# Side-chain replacements in an antibody Fv against a DUF3024 protein

The target, a DUF3024 domain-containing protein from Alphaproteobacteria: MYDLRMLYDETVARIEAFDDANGGGVGSYKNKGSCHLYLLETEAPIARLKPTGNGDEVRLGYWSHRRKWEDIDDMGGVVMPLDDALEFIANEAIFWTWT

The starting Fv: VH: QVQLVQSGAEVKKPGSSVKVSCKASGGTFSVHLLSWVRQAPGQGLEWMGWIIPINGITNYAQKFQGRVIITADESSNTAYMELNSLKSEDTAVYYCAKKEPSFSSSGSGSGYRFKIIWGQGTMVTVSS VL: DIVLTQTPLSLPVSLGDQASISCRSSQSLLGALGNTLLHWYLQKPGQSPKLLIYKVSDRASGVPDRFSGSGSGTDFTLKISRVEAEDLGVYFCSQDQPTTPTTFGAGTKLELK

Predicted complex (target, then binder):
Amino acid sequence: MYDLRMLYDETVARIEAFDDANGGGVGSYKNKGSCHLYLLETEAPIARLKPTGNGDEVRLGYWSHRRKWEDIDDMGGVVMPLDDALEFIANEAIFWTWT
Amino acid sequence: QVQLVQSGAEVKKPGSSVKVSCKASGGTFSVHLLSWVRQAPGQGLEWMGWIIPINGITNYAQKFQGRVIITADESSNTAYMELNSLKSEDTAVYYCAKKEPSFSSSGSGSGYRFKIIWGQGTMVTVSS
Amino acid sequence: DIVLTQTPLSLPVSLGDQASISCRSSQSLLGALGNTLLHWYLQKPGQSPKLLIYKVSDRASGVPDRFSGSGSGTDFTLKISRVEAEDLGVYFCSQDQPTTPTTFGAGTKLELK
């Protein structure tokens, strides 16, 4: 059974709206419950946003020099509402090192 | 409160090297850029490069490529800038600087904010 | 590299004047996800630079509201509505877009007439 509601994701839609409002160029997709951001031009990884289940909070990950996703904070991950996360990603160089 | 404390002033001869340290206390160290910026006497600010301590990735200004090495030691929260093949025009105050994020819970939209913390500066004098 | 051009390089004022300093970039500072990492600093003799305005218009903690920043794309402005003696010094703009080398403007000296 194929559930077409699974094609629409509210978090992905908010990310796409945020990107479109800010010049575009960032793609997103969902994989195993996490949203992944990438640069459309190069396909370079930017960030992983893992929903916590508490409202719109997400846990942030970056693509590491070890070629895997890793959580951002020494204390087990940076968790914040989605709008804060997008602003943090936009302003922190760790997310842009592969682009 | 976040502070960056740098190593003391140095006097060097042309052709030698200098290594300046920058120790962070308070706040976060590993994931945010730490930058090195210099200022020759009476001149403007000149960016030398940055490091992301957690992964060791660096970016150097083209002018310094091949002469500058920026490193970080997470266990001591200390970054280093080494400048090789010193010339008299390398006489300057050398600063480290880092971003320190904070979040406000006020109102609508993002509460993301940050400060940029500067070290006290390290005078390096290159003279023959 | 992104070149930042400040004007004027010297700005003589009387206390209480409004002051306006321009910073123009050689290319757009609109980054992915809308980040514009254009900042303003004040540096006094013998001191490290002090952040005044970040992300074009956000005042740093403790900075009086007589300081304001504005602009977009390539054109940015710092304004001081009423200059006080403590405001004298050299003002720098900077950009630290994450995918390019950081650069600084040459500075604007705010000084008494």

In the starting model, the heavy loops lay against target residues that included acidic Asp84, Glu87 and Glu92 and nonpolar Phe88, Ala93 and Ile94. Light CDR-L1 met a largely hydrophobic patch around target Phe18, Val26, Ile89, Ala90 and Trp96.

All structures and binding effects here came from calculation rather than experiment. Each mutant was built on and compared with the current lead, the best design up to that point. Numbering is sequential along each chain, and residues marked heavy or light belong to the antibody.

## Light p.Asn35Gly

The predicted effect was positive, and this mutant became the current lead. In CDR-L1, asparagine had packed against target Ala90 and hydrogen-bonded to its backbone, whereas glycine only grazed it. Heavy Phe103 and Ser110 also lost contact with target Asp84. These losses did not explain the gain, although glycine's backbone freedom may have suited the loop.

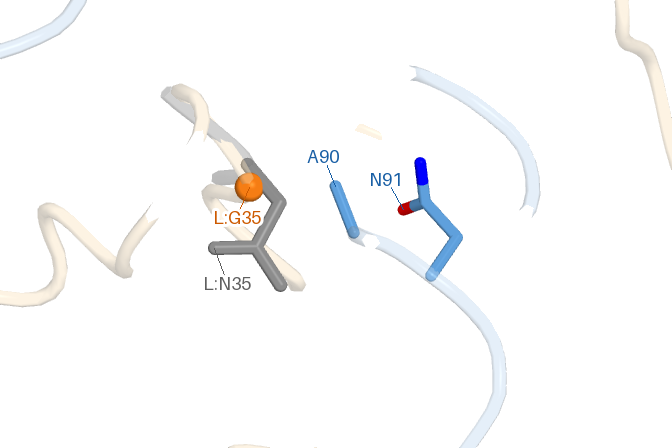
Light p.Asn35Gly beside target Ala90 and Asn91, with the old side chain gray, the new one orange and target residues blue. These views use one predicted model apiece and draw its polar contacts as dashes; the discussion ignores those that don't recur across predictions.

## Light p.Thr102Ile

This CDR-L3 replacement had a neutral predicted effect and was not kept. Neither residue held a steady target contact, so the added hydrophobicity apparently had nothing to act on.

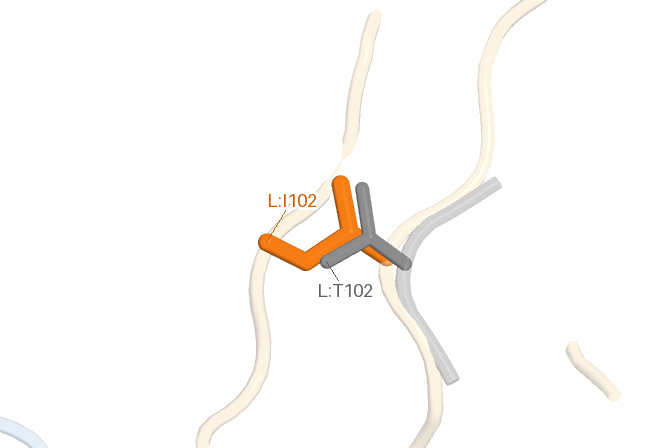
Light p.Thr102Ile, with no target residue near enough to draw.

## Heavy p.Gly111Asp + light p.Leu33Lys + p.Leu37Phe + p.Pro98Arg

Together these had a negative predicted effect. Light Leu33 had filled the hydrophobic patch, but lysine lay against target Gly24 and Leu39 instead, plausibly because a charge is costly to bury. Heavy Asp111 found no steady partner, and light Phe37 loosened the packing on target Asn91. Light Arg98 gained a hydrogen bond to the target Ala90 backbone, but individual contributions could not be separated.

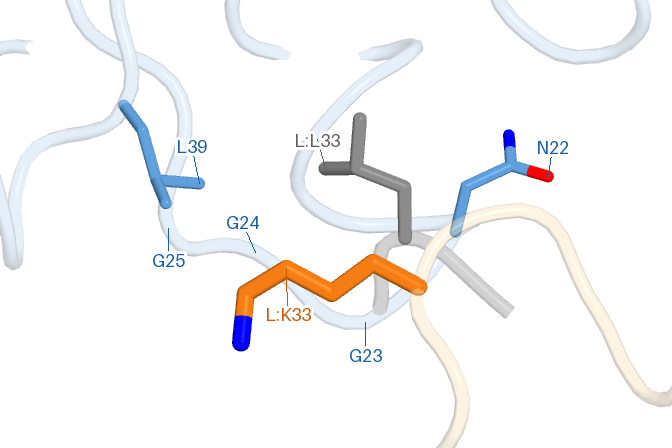
Light p.Leu33Lys near target Gly24 and Leu39, with the old binder laid onto the new pose.

## Heavy p.Ile52Pro + p.Phe103Ile + p.Tyr112Phe + light p.Gly35Met

The predicted effect was strongly negative. Proline gave up the packing of heavy Ile52 on target Ala93 and Ile94, and may have distorted CDR-H2. Heavy Ile103 traded target Phe88 for Asp84, while heavy Phe112 lacked the hydroxyl that had bonded to target Glu92. New packing by light Met35 on target Glu87 and Ala90 did not rescue the combination.

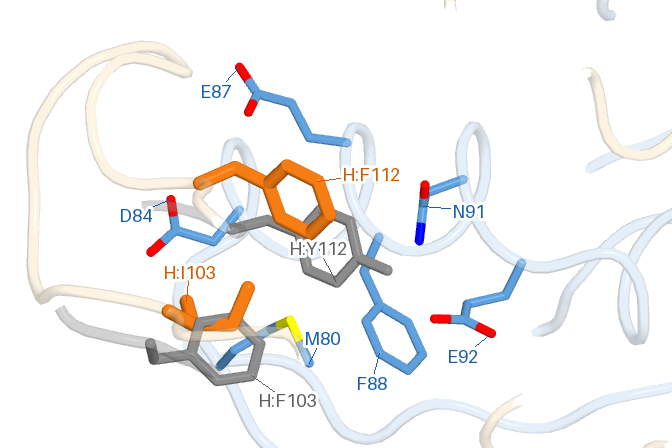
Heavy p.Tyr112Phe + p.Phe103Ile near target Met80, Asp84, Phe88 and Glu92.

## Heavy p.Asn55Asp + p.Phe103Lys + light p.Leu30Ser + p.Leu37Tyr

This mutant had a strongly negative predicted effect. Heavy Asp55 gained a hydrogen bond to target His65, and light Tyr37 bonded to the backbone of target Ala90 and Asn91. However, heavy Lys103 abandoned the packing of phenylalanine on target Met80 and Phe88, and light Ser30 lost a marginal touch on target Asn22. Lost nonpolar packing may have outweighed the new polar bonds.

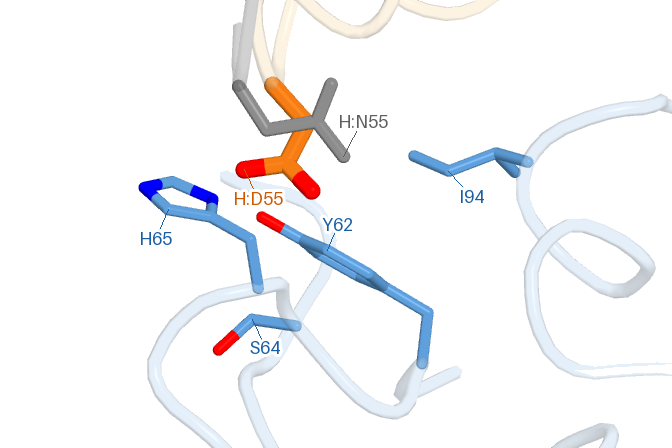
Heavy p.Asn55Asp near target Tyr62 and His65.

## Light p.Leu37Ile

The predicted effect was neutral, leaving the current lead in place. Both isomers packed against target Asn91, suggesting that this CDR-L1 contact tolerated different branching.

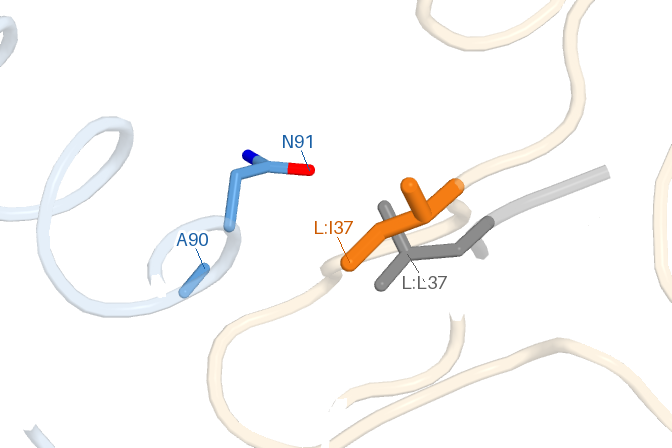
Light p.Leu37Ile beside target Ala90 and Asn91.

## Heavy p.Ile54Leu + light p.Ala32Val + p.Leu33Phe + p.Gly34Phe

The predicted effect was positive, and all four replacements entered the current lead. Light Phe33 kept leucine's contacts in the hydrophobic patch, reached target Leu37, and formed backbone-to-backbone hydrogen bonds with target Asn22 and Gly24. Light Phe34 covered target Ala90 and Trp96, which glycine had not.

Light Val32 packed on target Gly25 and Leu39, where alanine had met Trp96, and heavy Leu54 firmed up a faint contact with target Tyr62. Fuller burial of nonpolar surface probably helped, though no single replacement could be credited.

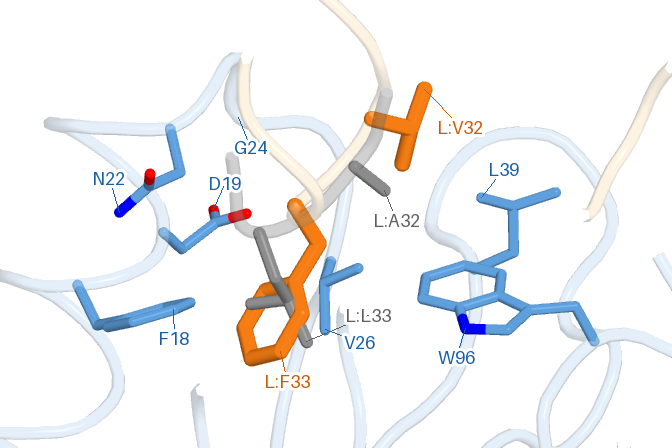
Light p.Leu33Phe + p.Ala32Val among target Phe18, Asn22, Gly24, Val26, Leu39 and Trp96.

## Heavy p.Asn55Ser

With a neutral predicted effect, this replacement was set aside. Asparagine had only brushed target Tyr62 and Ile94, and serine brushed His65, so little seemed to depend on either CDR-H2 side chain.

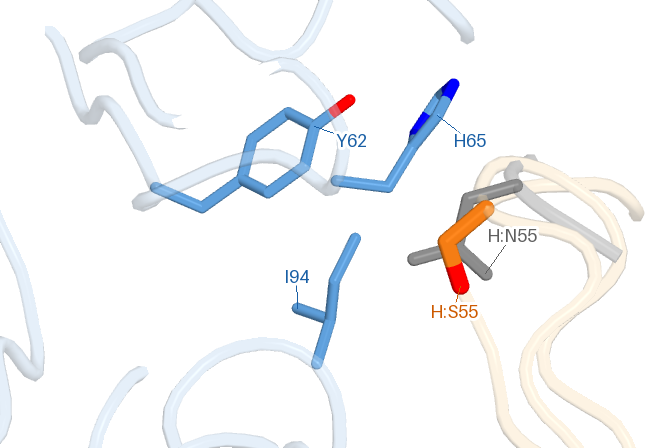
Heavy p.Asn55Ser near target Tyr62, His65 and Ile94.

## Light p.Phe33Tyr

Adding a hydroxyl had a negative predicted effect. Tyrosine left the patch for target Leu39 and Trp96, and the backbone bonds to target Asn22 and Gly24 disappeared. Light Phe34 moved onto target Phe18, Asp19 and Val26 in its place. The patch probably accommodated the longer, more polar side chain poorly.

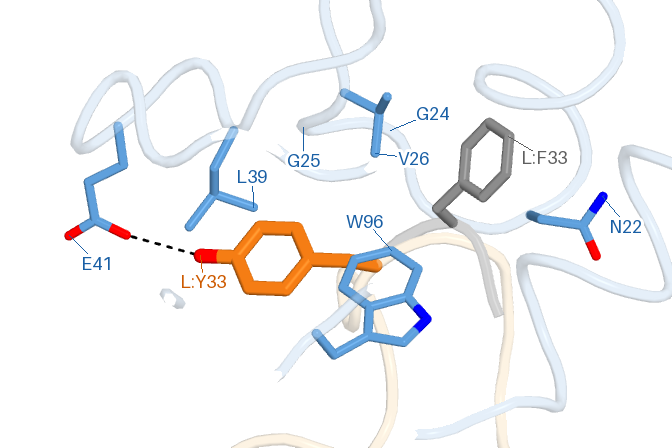
Light p.Phe33Tyr near target Asn22, Gly24, Val26, Leu39 and Trp96.

## Light p.Phe33Ile

Here the predicted effect was strongly negative. Isoleucine likewise packed only on target Leu39 and Trp96, losing the backbone bonds as light Phe34 shifted into the patch. Hydrophobicity alone was evidently insufficient. Since leucine had occupied the patch earlier, isoleucine's branching close to the backbone may have been the obstacle.

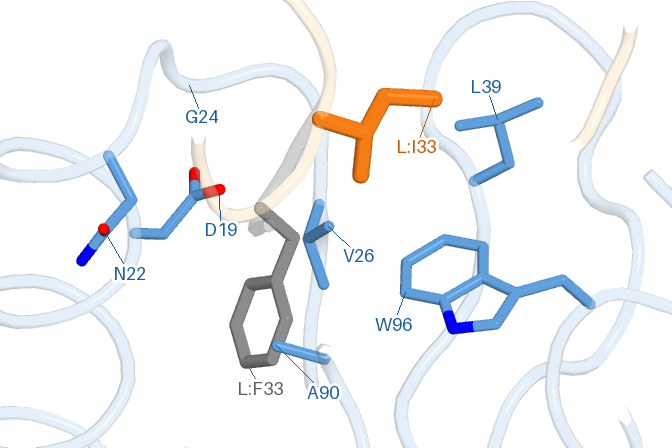
Light p.Phe33Ile near target Asp19, Val26, Leu39 and Trp96.

## Heavy p.Leu33Ala

Shortening this CDR-H1 side chain had a positive predicted effect and produced a new current lead. Leucine had packed on target Ala93. Alanine scarcely reached it, but heavy Trp50 now packed there, suggesting that the smaller residue let a neighbouring ring settle against the helix.

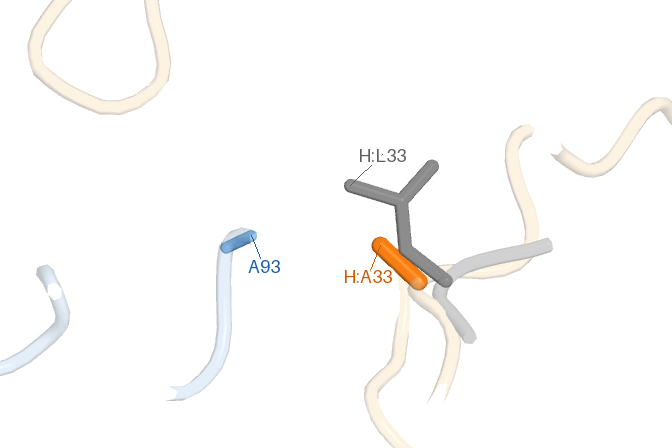
Heavy p.Leu33Ala beside target Ala93.

## Heavy p.Phe103Leu + p.Tyr112His + light p.Gly35Asn + p.Thr99Asp

The combined predicted effect was strongly negative. Heavy Leu103 kept target Met80 but lost Asp84. Heavy His112 gave up packing on target Phe88 and Asn91, and its backbone bonded to target Asp84 as heavy Ser110 and Gly111 let go. Light Asn35 lost the backbone bond that glycine by then made with target Asn22, and light Asp99 lost threonine's contact with target Trp96. With both chains disturbed, no one cause stood out.

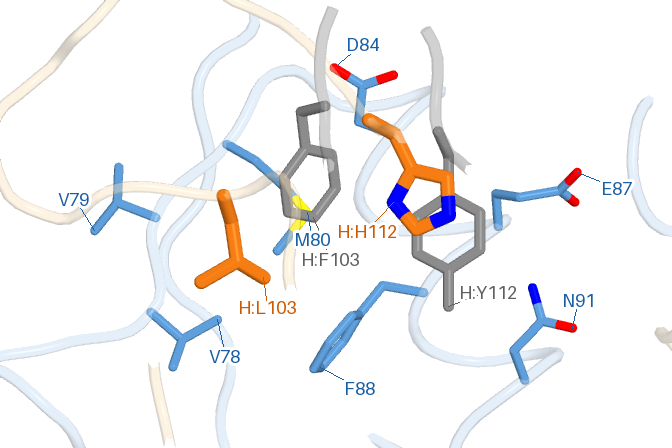
Heavy p.Tyr112His + p.Phe103Leu near target Met80, Asp84, Glu87, Phe88 and Asn91.

## Heavy p.Phe29Tyr + p.Leu54Thr + p.Asn55His + light p.Gly35Ala

For this mutant the predicted effect was negative. Heavy Thr54 lost leucine's packing on target Tyr62, although heavy His55 packed against and hydrogen-bonded to that residue. Heavy position 29 remained peripheral. Light Ala35 lost the backbone bond to target Asn22, as asparagine had, consistent with a preference for glycine, though the other replacements may have contributed.

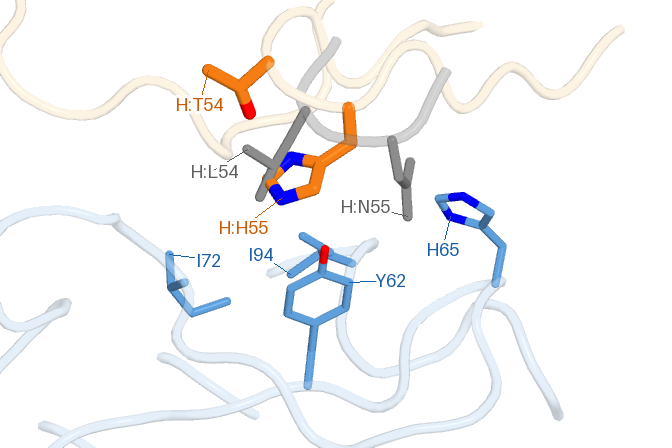
Heavy p.Asn55His + p.Leu54Thr near target Tyr62, His65 and Ile94.

## Heavy p.Tyr112Phe

Made alone, this replacement had a neutral predicted effect and was not retained. The ring still packed on target Glu87 and Asn91, while heavy Phe103 took over the contact with target Phe88. The hydroxyl seemed dispensable in the current lead, where it no longer bonded to target Glu92.

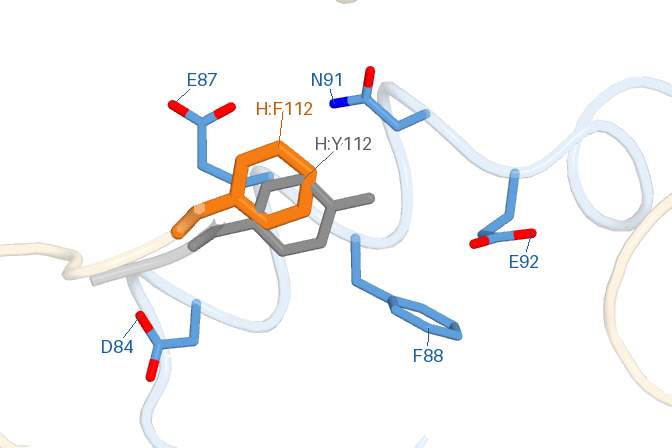
Heavy p.Tyr112Phe beside target Glu87, Phe88, Asn91 and Glu92.

## Light p.Val32Ala

The predicted effect of this reversion was neutral, and valine stayed. Its packing on target Gly25, Leu39 and Trp96 gave way to glancing contacts, implying that valine contributed little of the earlier four-replacement gain.

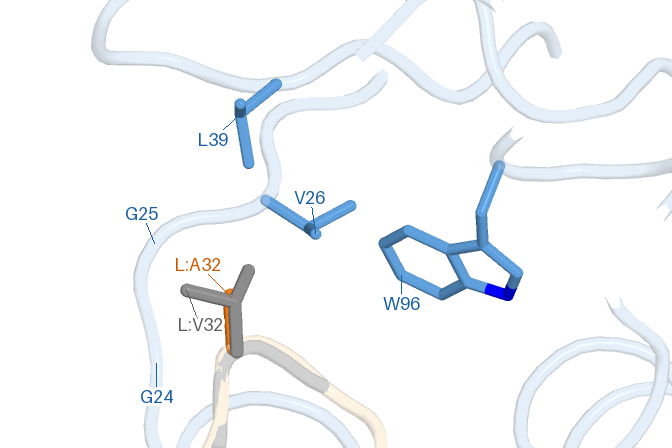
Light p.Val32Ala near target Gly25, Leu39 and Trp96.

## Light p.Gly31Arg

This mutant was neutral in its predicted effect and was not adopted. Arginine, like glycine, only skimmed target Asn22 and Gly23, so its long side chain probably remained in solvent.

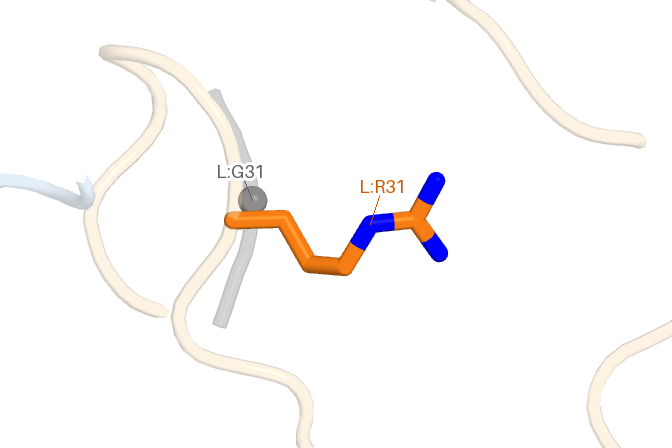
Light p.Gly31Arg, with no target residue close enough to show.

## The resulting design

The best design carried heavy p.Leu33Ala + p.Ile54Leu and light p.Ala32Val + p.Leu33Phe + p.Gly34Phe + p.Asn35Gly. Relative to the start, the predicted effect was strongly positive, and the interface was modelled with confidence.

Its sequence: VH: QVQLVQSGAEVKKPGSSVKVSCKASGGTFSVHALSWVRQAPGQGLEWMGWIIPLNGITNYAQKFQGRVIITADESSNTAYMELNSLKSEDTAVYYCAKKEPSFSSSGSGSGYRFKIIWGQGTMVTVSS VL: DIVLTQTPLSLPVSLGDQASISCRSSQSLLGVFFGTLLHWYLQKPGQSPKLLIYKVSDRASGVPDRFSGSGSGTDFTLKISRVEAEDLGVYFCSQDQPTTPTTFGAGTKLELK

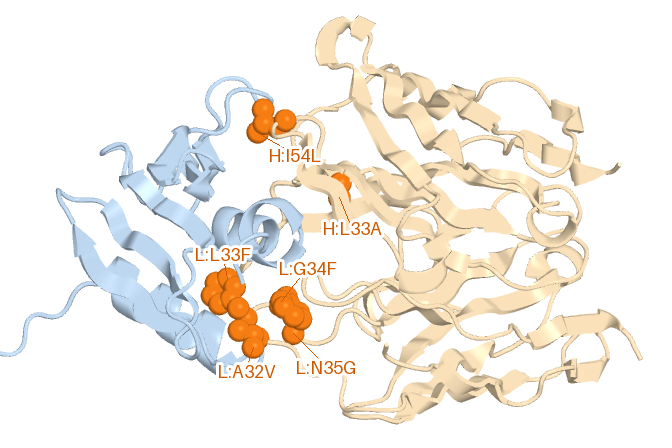
The final complex, with the target pale blue, the binder pale orange and side chains that differ from the start as orange spheres.

## What the target wanted from a binder

The predictions favored phenylalanine at light 33, seated among target Phe18, Val26, Leu37, Leu86, Ile89, Ala90 and Trp96. The preferred loop also had light Phe34 over target Ala90 and Trp96, and light Gly35 bonded through its backbone to target Asn22.

On the heavy chain, they favored a small residue at 33, with Trp50 and Ile52 covering target Ala93. The best model kept aromatic rings at heavy 103 and 112, against target Met80 and Asn91 respectively. Polar contacts completed it: heavy Ser110 and Gly111 with target Asp84, heavy His32 with target Glu92, and light Lys55 in a salt bridge with target Glu87.

Conservative changes at light 32 and 37 or heavy 55 and 112 mattered little, as did those tried at light 31 and 102. The predictions argued most directly against tyrosine or isoleucine at light 33. Less certainly, because the evidence came from combinations, they disfavored charges at hydrophobic contacts, proline at heavy 52, and giving up heavy Phe103 or light Gly35.